Reshaping a nanobody against ferritin

The binder covers a largely helical surface of ferritin, an iron-storage protein, here from a Bacteroidota bacterium. On this surface a tryptophan and other nonpolar groups lie among charged side chains. Every structure and binding outcome that follows comes from computation, and none has been measured.

The target: MSKKLEEALNEQIREEFYSASYYLSISAWASSQDYNGTASFFMIQVQEEVGHAMKMFNFLFDVESRAIVPALDQPPADFDGLEDAFQKTLKHEKYITGRIHKLVALAREENDYAMENFLQWFVTEQVEEEANMNKVLAQIKMIGGDARAVFMLDRELGQRQAFGGE

The starting nanobody: QVQLVESGGGLVQAGGSLRLSCAASGFTFSERAMAWYRQAPGKEREWVAAIAGSGGTTRYADSVKGRFTISRDNAKNTVYLQMNSLKPEDTAVYYCNVQTSSYSEGYGNYWGQGTQVTVSA

Backbone model:
Amino acid sequence: MSKKLEEALNEQIREEFYSASYYLSISAWASSQDYNGTASFFMIQVQEEVGHAMKMFNFLFDVESRAIVPALDQPPADFDGLEDAFQKTLKHEKYITGRIHKLVALAREENDYAMENFLQWFVTEQVEEEANMNKVLAQIKMIGGDARAVFMLDRELGQRQAFGGE
Amino acid sequence: QVQLVESGGGLVQAGGSLRLSCAASGFTFSERAMAWYRQAPGKEREWVAAIAGSGGTTRYADSVKGRFTISRDNAKNTVYLQMNSLKPEDTAVYYCNVQTSSYSEGYGNYWGQGTQVTVSA
């Protein structure tokens, strides 16, 4: 693995941990608003983002390289309701998708086939991440601010379970 | 237990078409993104396409864009790969894929046994 790829993947590990921190901030905000279903939904997302970061972390040692534990920026603490929270989540997921695609392009440019193959897992994962957030946003927009419907959607979001029957 | 069974491979002339199918079981199919990979002789397995659980979002490798179409039928728990304008370079074993996201199990992959696609010049 080149030094350039090692540094780029370490930067991506920071971005994945930042995503976990971001979604933890949304979960904390949702809890403060009595959106307990939404809080639970984002706690599962936190766990998944930590898993994404750890998958990259482990890959660096698998290829005889090194991970560096990052410092993280402060995520946003306040949101203008459920729609704003999910819009910001989708925007962030699209940003991460763009970063993953750039890493794939860099791995191809350097003919690092192990890195390119490794990154394809994340390409598929981002397809699902964006699709999930678009689905929730479509539901939120259909509700149009009806308080009863918002309560029911929040309860539905709380039914989310981790993949694989955990 | 997760099971993935590919079918629809075969021998075809360059410029021809094939449709691959993958029957899936052992998980909530409509909630999971599915992907196709391929492995040519002596090469590493490469990603080809992915489709979101809803079917609303797709992604393709540059080498297959405009020629291949991934789709799914959530009522039949089946994902498809329509392959048009096939080239000898498309010759490979094609694998269906679903990913694990269990933190305790590690973030990995489930694979089918594969189906052979051979494109003659």
């Amino acid at each position: 693995m080149s030094k350039k790829l090692e540094e780029a993947l370490n930067e991506q590990i920071r971005e994945e941990f930042y995503s976990a921190s971001y979604y933890l901030s949304i979960s904390a905000w949702a809890s403060s608003q009595d959106y307990n279903g939404t809080a639970s939904f984002f706690m599962i997302q936190v766990q998944e983002e930590v898993g994404h970061a750890m998958k990259m972390f482990n890959f660096l040692f698998d290829v005889e390289s090194r991970a560096i534990v990052p410092a993280l920026d402060q995520p946003p603490a306040d949101f203008d309701g459920l729609e704003d929270a999910f819009q910001k989540t989708l925007k962030h997921e699209k940003y991460i998708t763009g970063r993953i695609h750039k890493l794939v392009a860099l791995a191809r440019e350097e003919n690092d086939y192990a890195m390119e193959n490794f990154l394809q897992w994340f390409v598929t994962e981002q397809v699902e991440e964006e699709a999930n957030m678009n689905k929730v946003l479509a539901q939120i927009k259909m509700i149009g601010g009806d308080a009863r419907a918002v309560f029911m959607l929040d309860r539905e979001l709380g039914q989310r379970q981790a993949f694989g029957g955990e | 237990q997760v099971q993935l069974v590919e079918s629809g491979g075969g021998l075809v002339q360059a410029g021809g078409s094939l449709r691959l199918s993958c029957a899936a079981s052992g998980f909530t199919f409509s909630e999971r993104a599915m992907a196709w990979y391929r492995q040519a002789p002596g090469k590493e397995r490469e990603w080809v396409a992915a489709i979101a659980g809803s079917g609303g979002t797709t992604r393709y490798a540059d080498s297959v864009k405009g020629r291949f179409t991934i789709s799914r039928d959530n009522a039949k728990n089946t994902v498809y790969l329509q392959m048009n304008s096939l080239k000898p370079e498309d010759t490979a074993v094609y694998y269906c894929n679903v990913q694990t996201s269990s933190y305790s199990e590690g973030y990995g992959n489930y694979w089918g046994q594969g189906t052979q696609v051979t494109v003659s010049a």

Residues are numbered sequentially along each chain, with no antibody scheme. At the outset, the binder's framework meets target Tyr113, Gln120, Val123 and Thr124. Its CDR1 and CDR2 loops reach target Val127 and Glu128, while CDR3 lies against target Trp121. Each mutant is made from the best design so far, the current lead, and compared with it.

1. Problem: If we change threonine 100 to serine in CDR3, does the binder hold the target any differently? Solution: Yes, it is predicted to hold better, and this mutant becomes the current lead. Both residues only graze target Trp121. Serine keeps the hydroxyl and sheds a methyl group, but the contacts do not explain the gain.

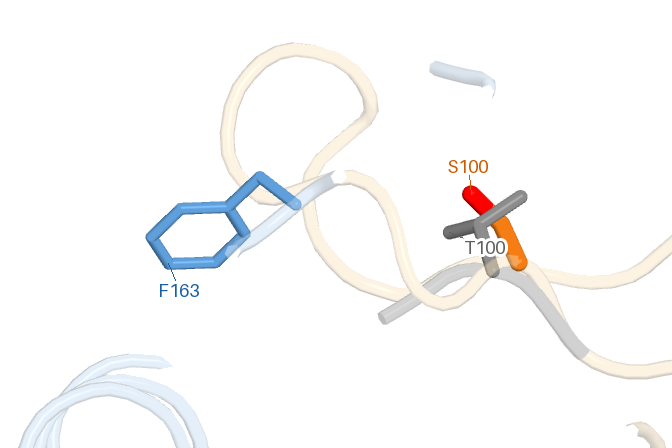
Threonine 100 to serine near target Phe163, with the old side chain gray, the new one orange and target residues blue. Each close-up shows one of several predicted models, with close polar atoms joined by dashes; the text counts only contacts that most of the models share.

2. Problem: How does binding shift with glutamine 99 to asparagine and asparagine 109 to serine, both in CDR3? Solution: It probably strengthens, and both replacements are kept. Asn99 gives up contact with target Thr124, keeps the hydrogen bonds to target Glu125 and the Trp121 backbone, and adds another to Trp121. Ser109 turns a glancing touch on that tryptophan into a hydrogen bond, and binder Arg32 gains a salt bridge to Glu125. Shorter polar side chains may fit better here, though we cannot divide the credit.

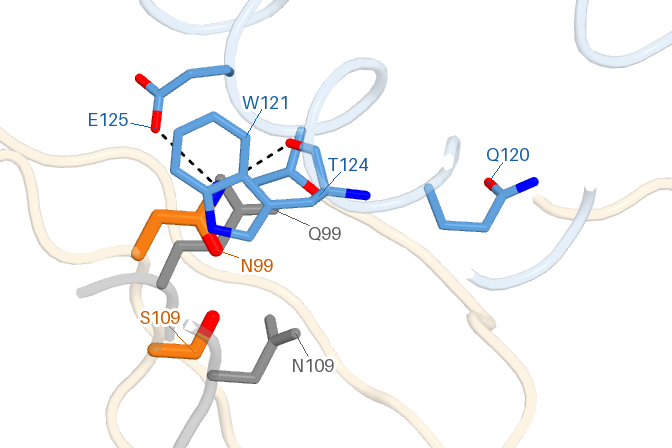
Glutamine 99 to asparagine and asparagine 109 to serine, with target Gln120, Trp121, Thr124 and Glu125.

3. Problem: How does asparagine 99 to proline affect the thermodynamic favourability of binding? Solution: The predicted favourability drops sharply, so the current lead stays. Pro99 rests against target Trp121 and Thr124, but the hydrogen bonds to Trp121 and Glu125 are gone. Proline has no hydrogen to donate, which suggests that nonpolar contact cannot substitute for the amide.

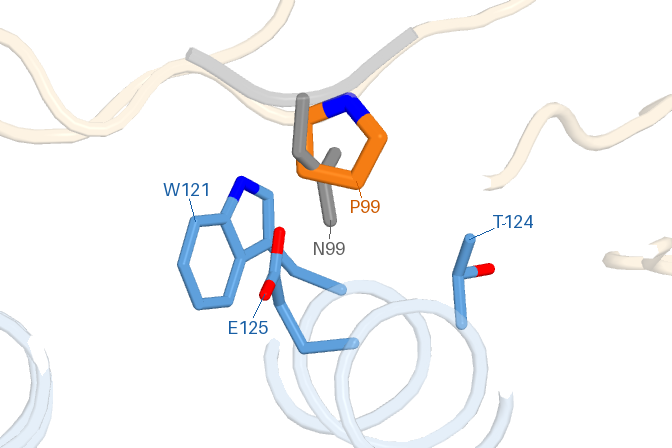
Asparagine 99 to proline, with target Trp121, Thr124 and Glu125.

4. Problem: Compared with the current lead, is binding improved by glutamate 105 to tyrosine and glycine 108 to serine, both in CDR3? Solution: No, predicted binding declines, and neither is kept. Position 105 has no lasting target contact either way. Ser108 preserves the backbone hydrogen bond to target Trp121, and binder Glu44 gains a hydrogen bond to target Asn117. These contacts leave the decline unexplained, though the loop may need glycine's flexibility.

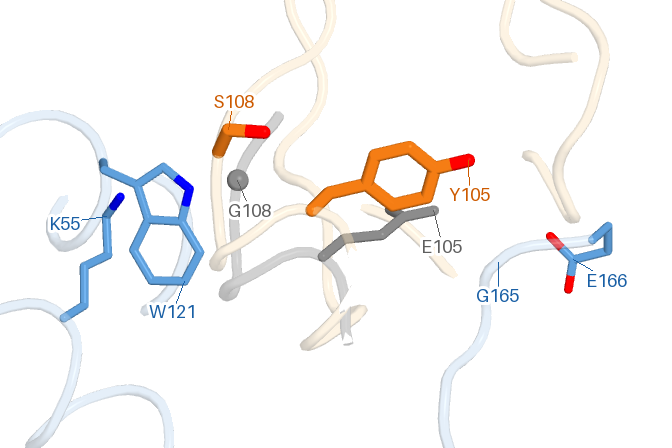
Glutamate 105 to tyrosine and glycine 108 to serine, with target Lys55, Trp121, Gly165 and Glu166.

5. Problem: Do phenylalanine 27 to leucine in CDR1 and glycine 53 to threonine in CDR2 improve binding, or are they a liability? Solution: The pair is a predicted liability and is dropped. Leu27 loses the aromatic ring's contact with target Phe163. Thr53 merely brushes target Asn132, whereas the glycine backbone hydrogen-bonds to target Glu128. Binder Thr57 also leaves target Val127, and any of these losses could matter.

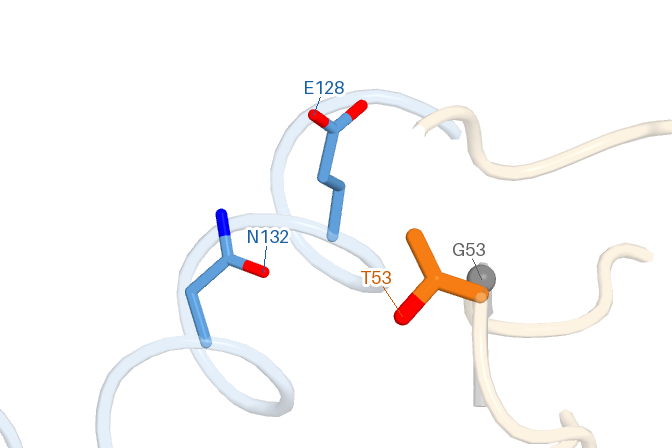
Glycine 53 to threonine, with target Glu128 and Asn132.

6. Problem: If we swap in alanine 52 to glycine in CDR2 and serine 100 to histidine in CDR3, does the grip change? Solution: Yes, the modelled grip improves, and this mutant becomes the current lead. Both positions touch the target only lightly, before and after. Elsewhere, binder Arg32 moves its salt bridge from target Glu125 to Glu128, binder Gly53 loses its bond to Glu128, and binder Ala50 gains contact with target Val127. The benefit may be indirect, with the loops settling differently against the helix.

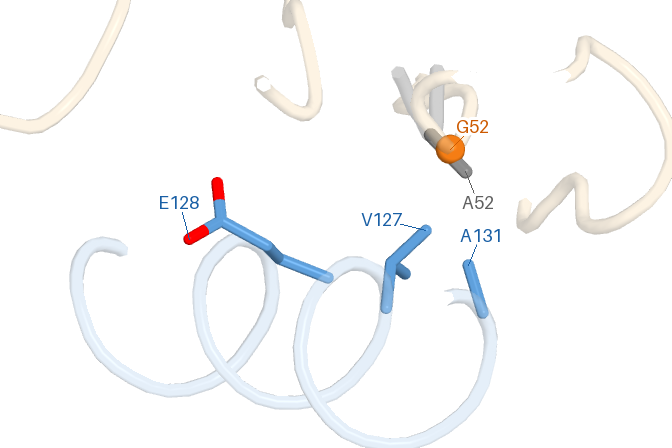
Alanine 52 to glycine, with target Val127, Glu128 and Ala131.

7. Problem: How would binding shift with tyrosine 103 to lysine and tyrosine 107 to leucine, both in CDR3? Solution: It is expected to strengthen, and both are carried forward. Tyr103 only skims target Gln47 and Gly51, whereas Lys103 lies against target Phe163 and bonds through its backbone to target Glu166. Leu107 loses tyrosine's hydrogen bond to the Gln47 backbone but keeps the contacts with target Gly51, Lys55 and Trp121 and adds His52. A compact hydrophobic side chain plausibly suits this niche, although either replacement could supply the gain.

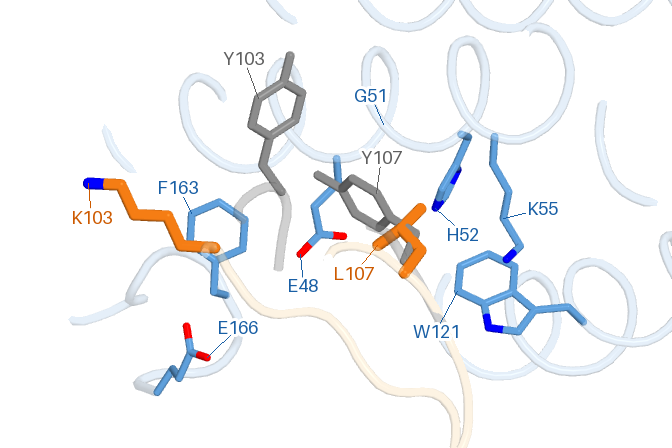
Tyrosine 103 to lysine and tyrosine 107 to leucine, with target Gly51, His52, Lys55, Trp121, Phe163 and Glu166.

8. Problem: What do alanine 33 to isoleucine in CDR1 and glycine 108 to asparagine in CDR3 do to the favourability of binding? Solution: The computed favourability falls steeply, and the current lead stands. The mutant cannot be placed reliably on the target. In the current lead, Ala33 and Gly108 make backbone hydrogen bonds to target Glu128 and Trp121 respectively, so larger side chains may obstruct a close approach.

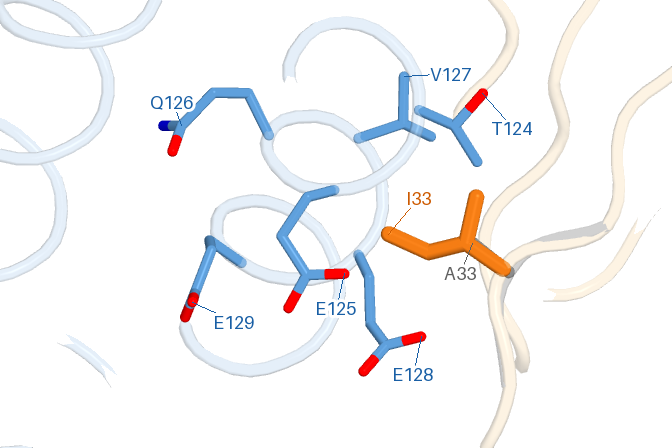
Alanine 33 to isoleucine, laid onto the earlier design's pose, with target Thr124 through Glu129.

9. Problem: Does a mutant with glycine 53 to methionine in CDR2 and glycine 108 to arginine in CDR3 bind better than the current lead? Solution: No, it is predicted to bind far worse and is set aside. Gly53 sits lightly against target Ala131 and Gly108 bonds to target Trp121, but the mutant has no trustworthy bound arrangement. Added bulk or lost backbone freedom at either site could be responsible.

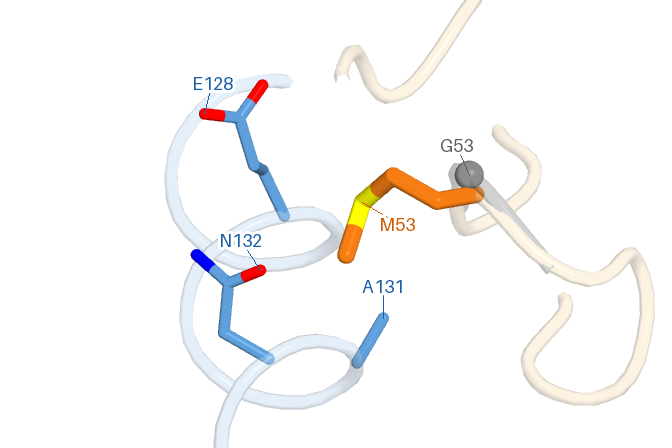
Glycine 53 to methionine, with target Glu128, Ala131 and Asn132.

10. Problem: Are serine 101 to tyrosine and serine 109 to arginine, both in CDR3, a help or a liability? Solution: Together they are a severe predicted liability, and neither stays. The serines only brush target Phe163 and Trp121 respectively. Tyr101 presses against Phe163 and hydrogen-bonds to target Glu125, while Arg109 leans on Trp121 and bonds to the target's Asn117 backbone. Binder Lys103 loses Phe163, but the contacts hardly explain so large a fall.

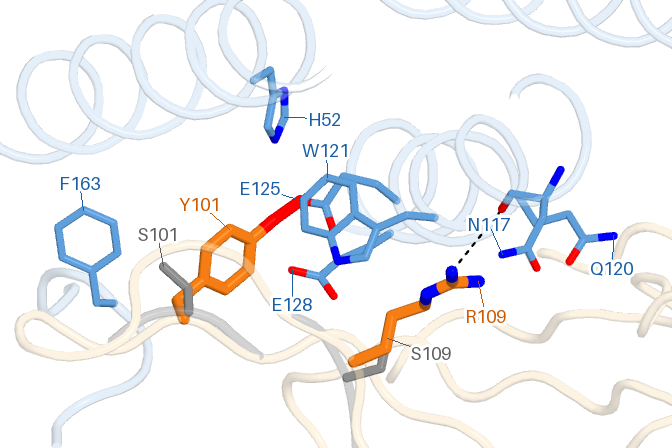
Serine 101 to tyrosine and serine 109 to arginine, with target Asn117, Trp121, Glu125 and Phe163.

11. Problem: With glycine 53 to asparagine in CDR2 and asparagine 99 to lysine in CDR3, does the binder hold on any differently? Solution: Yes, its predicted hold is much weaker, so the current lead remains. Asn53 gains a hydrogen bond to target Asn132. Lys99 forms a salt bridge with target Glu125 but forfeits the hydrogen bonds to target Trp121. Binder Val2, Phe27 and Arg32 now meet target Phe163 in place of Lys103, and CDR2 loses contacts with target Val127 and Ala131. A matching charge apparently cannot offset this rearrangement.

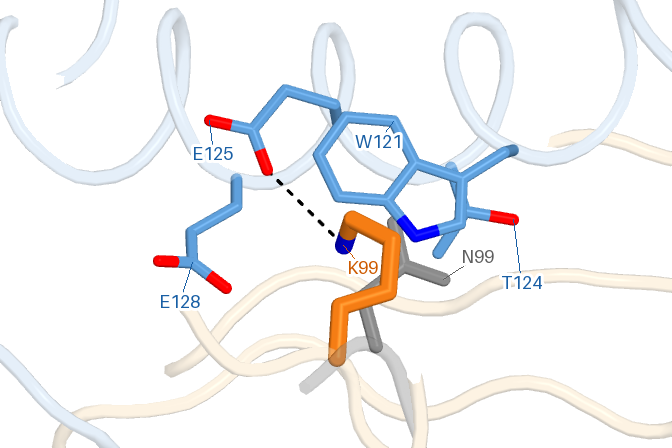
Asparagine 99 to lysine, with target Trp121, Thr124, Glu125 and Glu128.

12. Problem: Which way does binding move with serine 101 to tyrosine and glycine 108 to proline in CDR3? Solution: It likely weakens, and the mutant is dropped. Tyr101 reaches target Glu48, His52, Trp121 and Glu125, hydrogen-bonding to His52 and Glu125, while binder Asn99 loses its own bond to Glu125. Pro108 gives up the backbone bond to Trp121, though binder Leu107 gains one, and binder Arg32 swings from target Glu128 back to Glu125. The tyrosine may be displacing useful interactions as it adds its own.

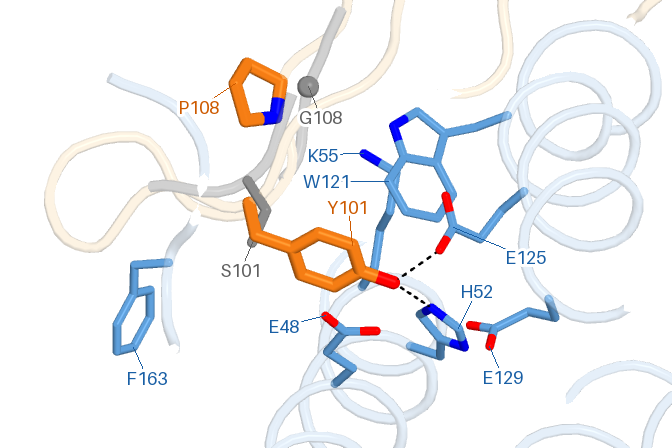
Serine 101 to tyrosine and glycine 108 to proline, with target Glu48, His52, Trp121 and Glu125.

13. Problem: How is the favourability of binding affected by alanine 33 to glutamine in CDR1? Solution: It goes far down in the prediction, and alanine stays. Ala33 nestles against target Glu128 and bonds to it through the backbone, whereas the mutant finds no dependable placement. This replacement acts alone, and with the earlier isoleucine it suggests too little room for a larger side chain, polar or not.

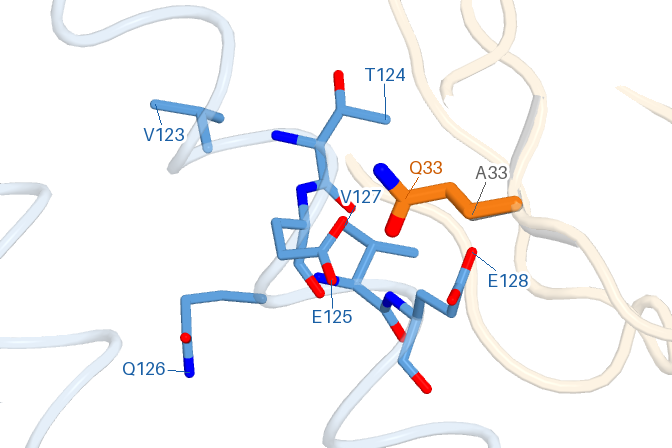
Alanine 33 to glutamine, laid onto the earlier design's pose, with target Val123 through Glu128.

14. Problem: Against the current lead, does binding improve with arginine 32 to lysine in CDR1 and lysine 103 to glycine in CDR3? Solution: No, predicted binding is about on a par, and the current lead is retained. Lys32 preserves the salt bridge to target Glu128 and also lies against it. Gly103 only grazes target Phe163 and loses the bond to target Glu166. Either positive residue seems to serve at 32, and Lys103 may be dispensable, unless the two effects cancel.

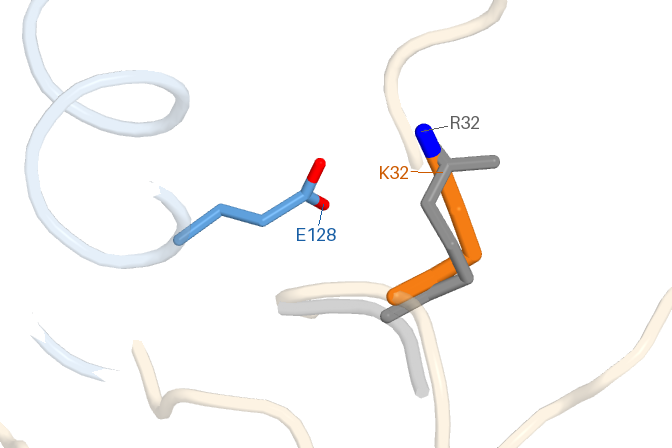
Arginine 32 to lysine, with target Glu128.

15. Problem: Do serine 101 to arginine and glycine 108 to leucine in CDR3 help binding or hinder it? Solution: They are predicted to hinder it and are not kept. Arg101 extends to target Glu48 and Phe163, but forms no salt bridge. Leu108 loses the backbone bond to target Trp121, and neighbouring Leu107 loses its own to target Lys55. The added bulk may push this stretch of backbone out of position.

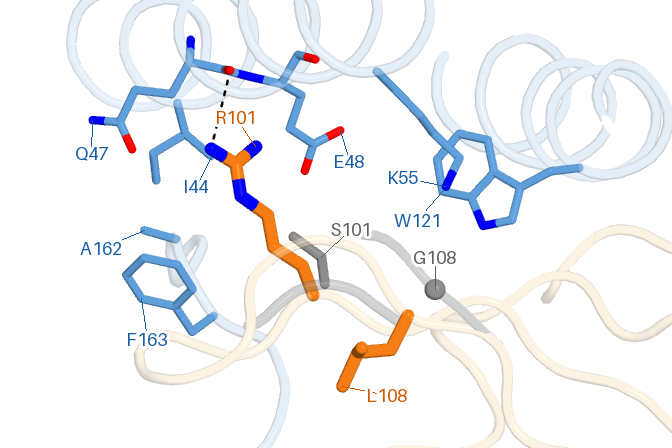
Serine 101 to arginine and glycine 108 to leucine, with target Glu48, Lys55, Trp121 and Phe163.

16. Problem: If we try asparagine 99 to glycine and glycine 108 to lysine in CDR3, does the hold change? Solution: Yes, the modelled hold weakens greatly, and the current lead stays. Gly99 has only a backbone bond to target Trp121, Lys108 makes no persistent contact, and binder Lys103 leaves target Phe163. Binder His100 steps in against Trp121 and bonds to target Glu125, but seemingly cannot replace the lost anchors.

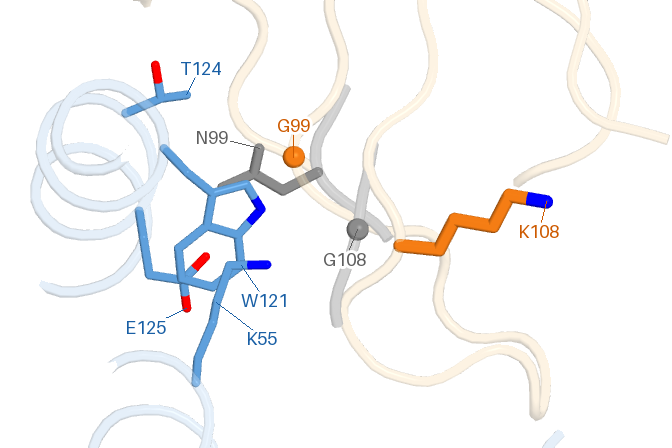
Asparagine 99 to glycine and glycine 108 to lysine, with target Lys55, Trp121, Thr124 and Glu125.

17. Problem: How would binding respond to arginine 59 to phenylalanine in CDR2 and serine 104 to proline in CDR3? Solution: It is expected to weaken markedly, and neither is adopted. Phe59 keeps contact with target His101 and Val127 and adds Thr97, but cannot make arginine's hydrogen bond to His101. Pro104 loses serine's faint touch on target Glu166, and binder Lys103 leaves target Phe163. The missing bond or a stiffened loop could be the cause.

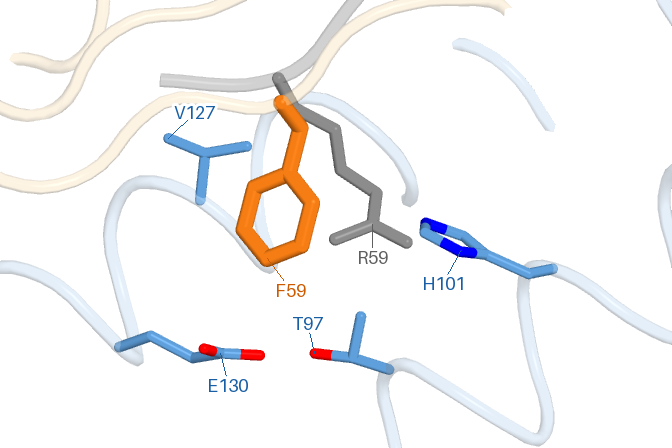
Arginine 59 to phenylalanine, with target Thr97, His101, Val127 and Glu130.

The best design overall is mutant 7, which carries Gly52, Asn99, His100, Lys103, Leu107 and Ser109. It is predicted to bind far better than the starting nanobody, with a confidently modelled interface.

Its sequence: QVQLVESGGGLVQAGGSLRLSCAASGFTFSERAMAWYRQAPGKEREWVAAIGGSGGTTRYADSVKGRFTISRDNAKNTVYLQMNSLKPEDTAVYYCNVNHSSKSEGLGSYWGQGTQVTVSA

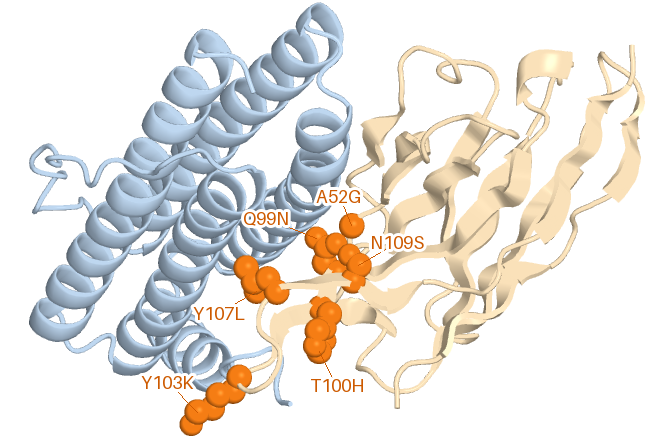
The whole final complex, with the target pale blue, the binder pale orange and side chains that differ from the start as orange spheres.

What, then, does this target want? The predictions favor a binder built around target Trp121, with a short amide at binder position 99 bonding to it and to Glu125, glycine at 108 offering its backbone, and a hydrophobic residue such as leucine at 107 reaching target His52 and Lys55. At target Glu128, they favor a small alanine at binder position 33 and a positive charge at 32. Binder Trp47, Ala50 and Thr57 cover the target helix from Gln120 to Ala131, and Arg59 supplies a hydrogen bond to target His101. Framework Tyr37 and Glu44 also meet the target, though the framework contacts go untested, while binder position 103 appears more forgiving.

The predictions argue against enlarging binder Ala33 or giving up the amide at 99. Every mutant that replaces binder Gly53, Ser101 or Gly108 also fares worse, although always alongside a second replacement. Here the predictions favor preserving close backbone approaches and well-placed hydrogen bonds over adding large side chains for extra contact.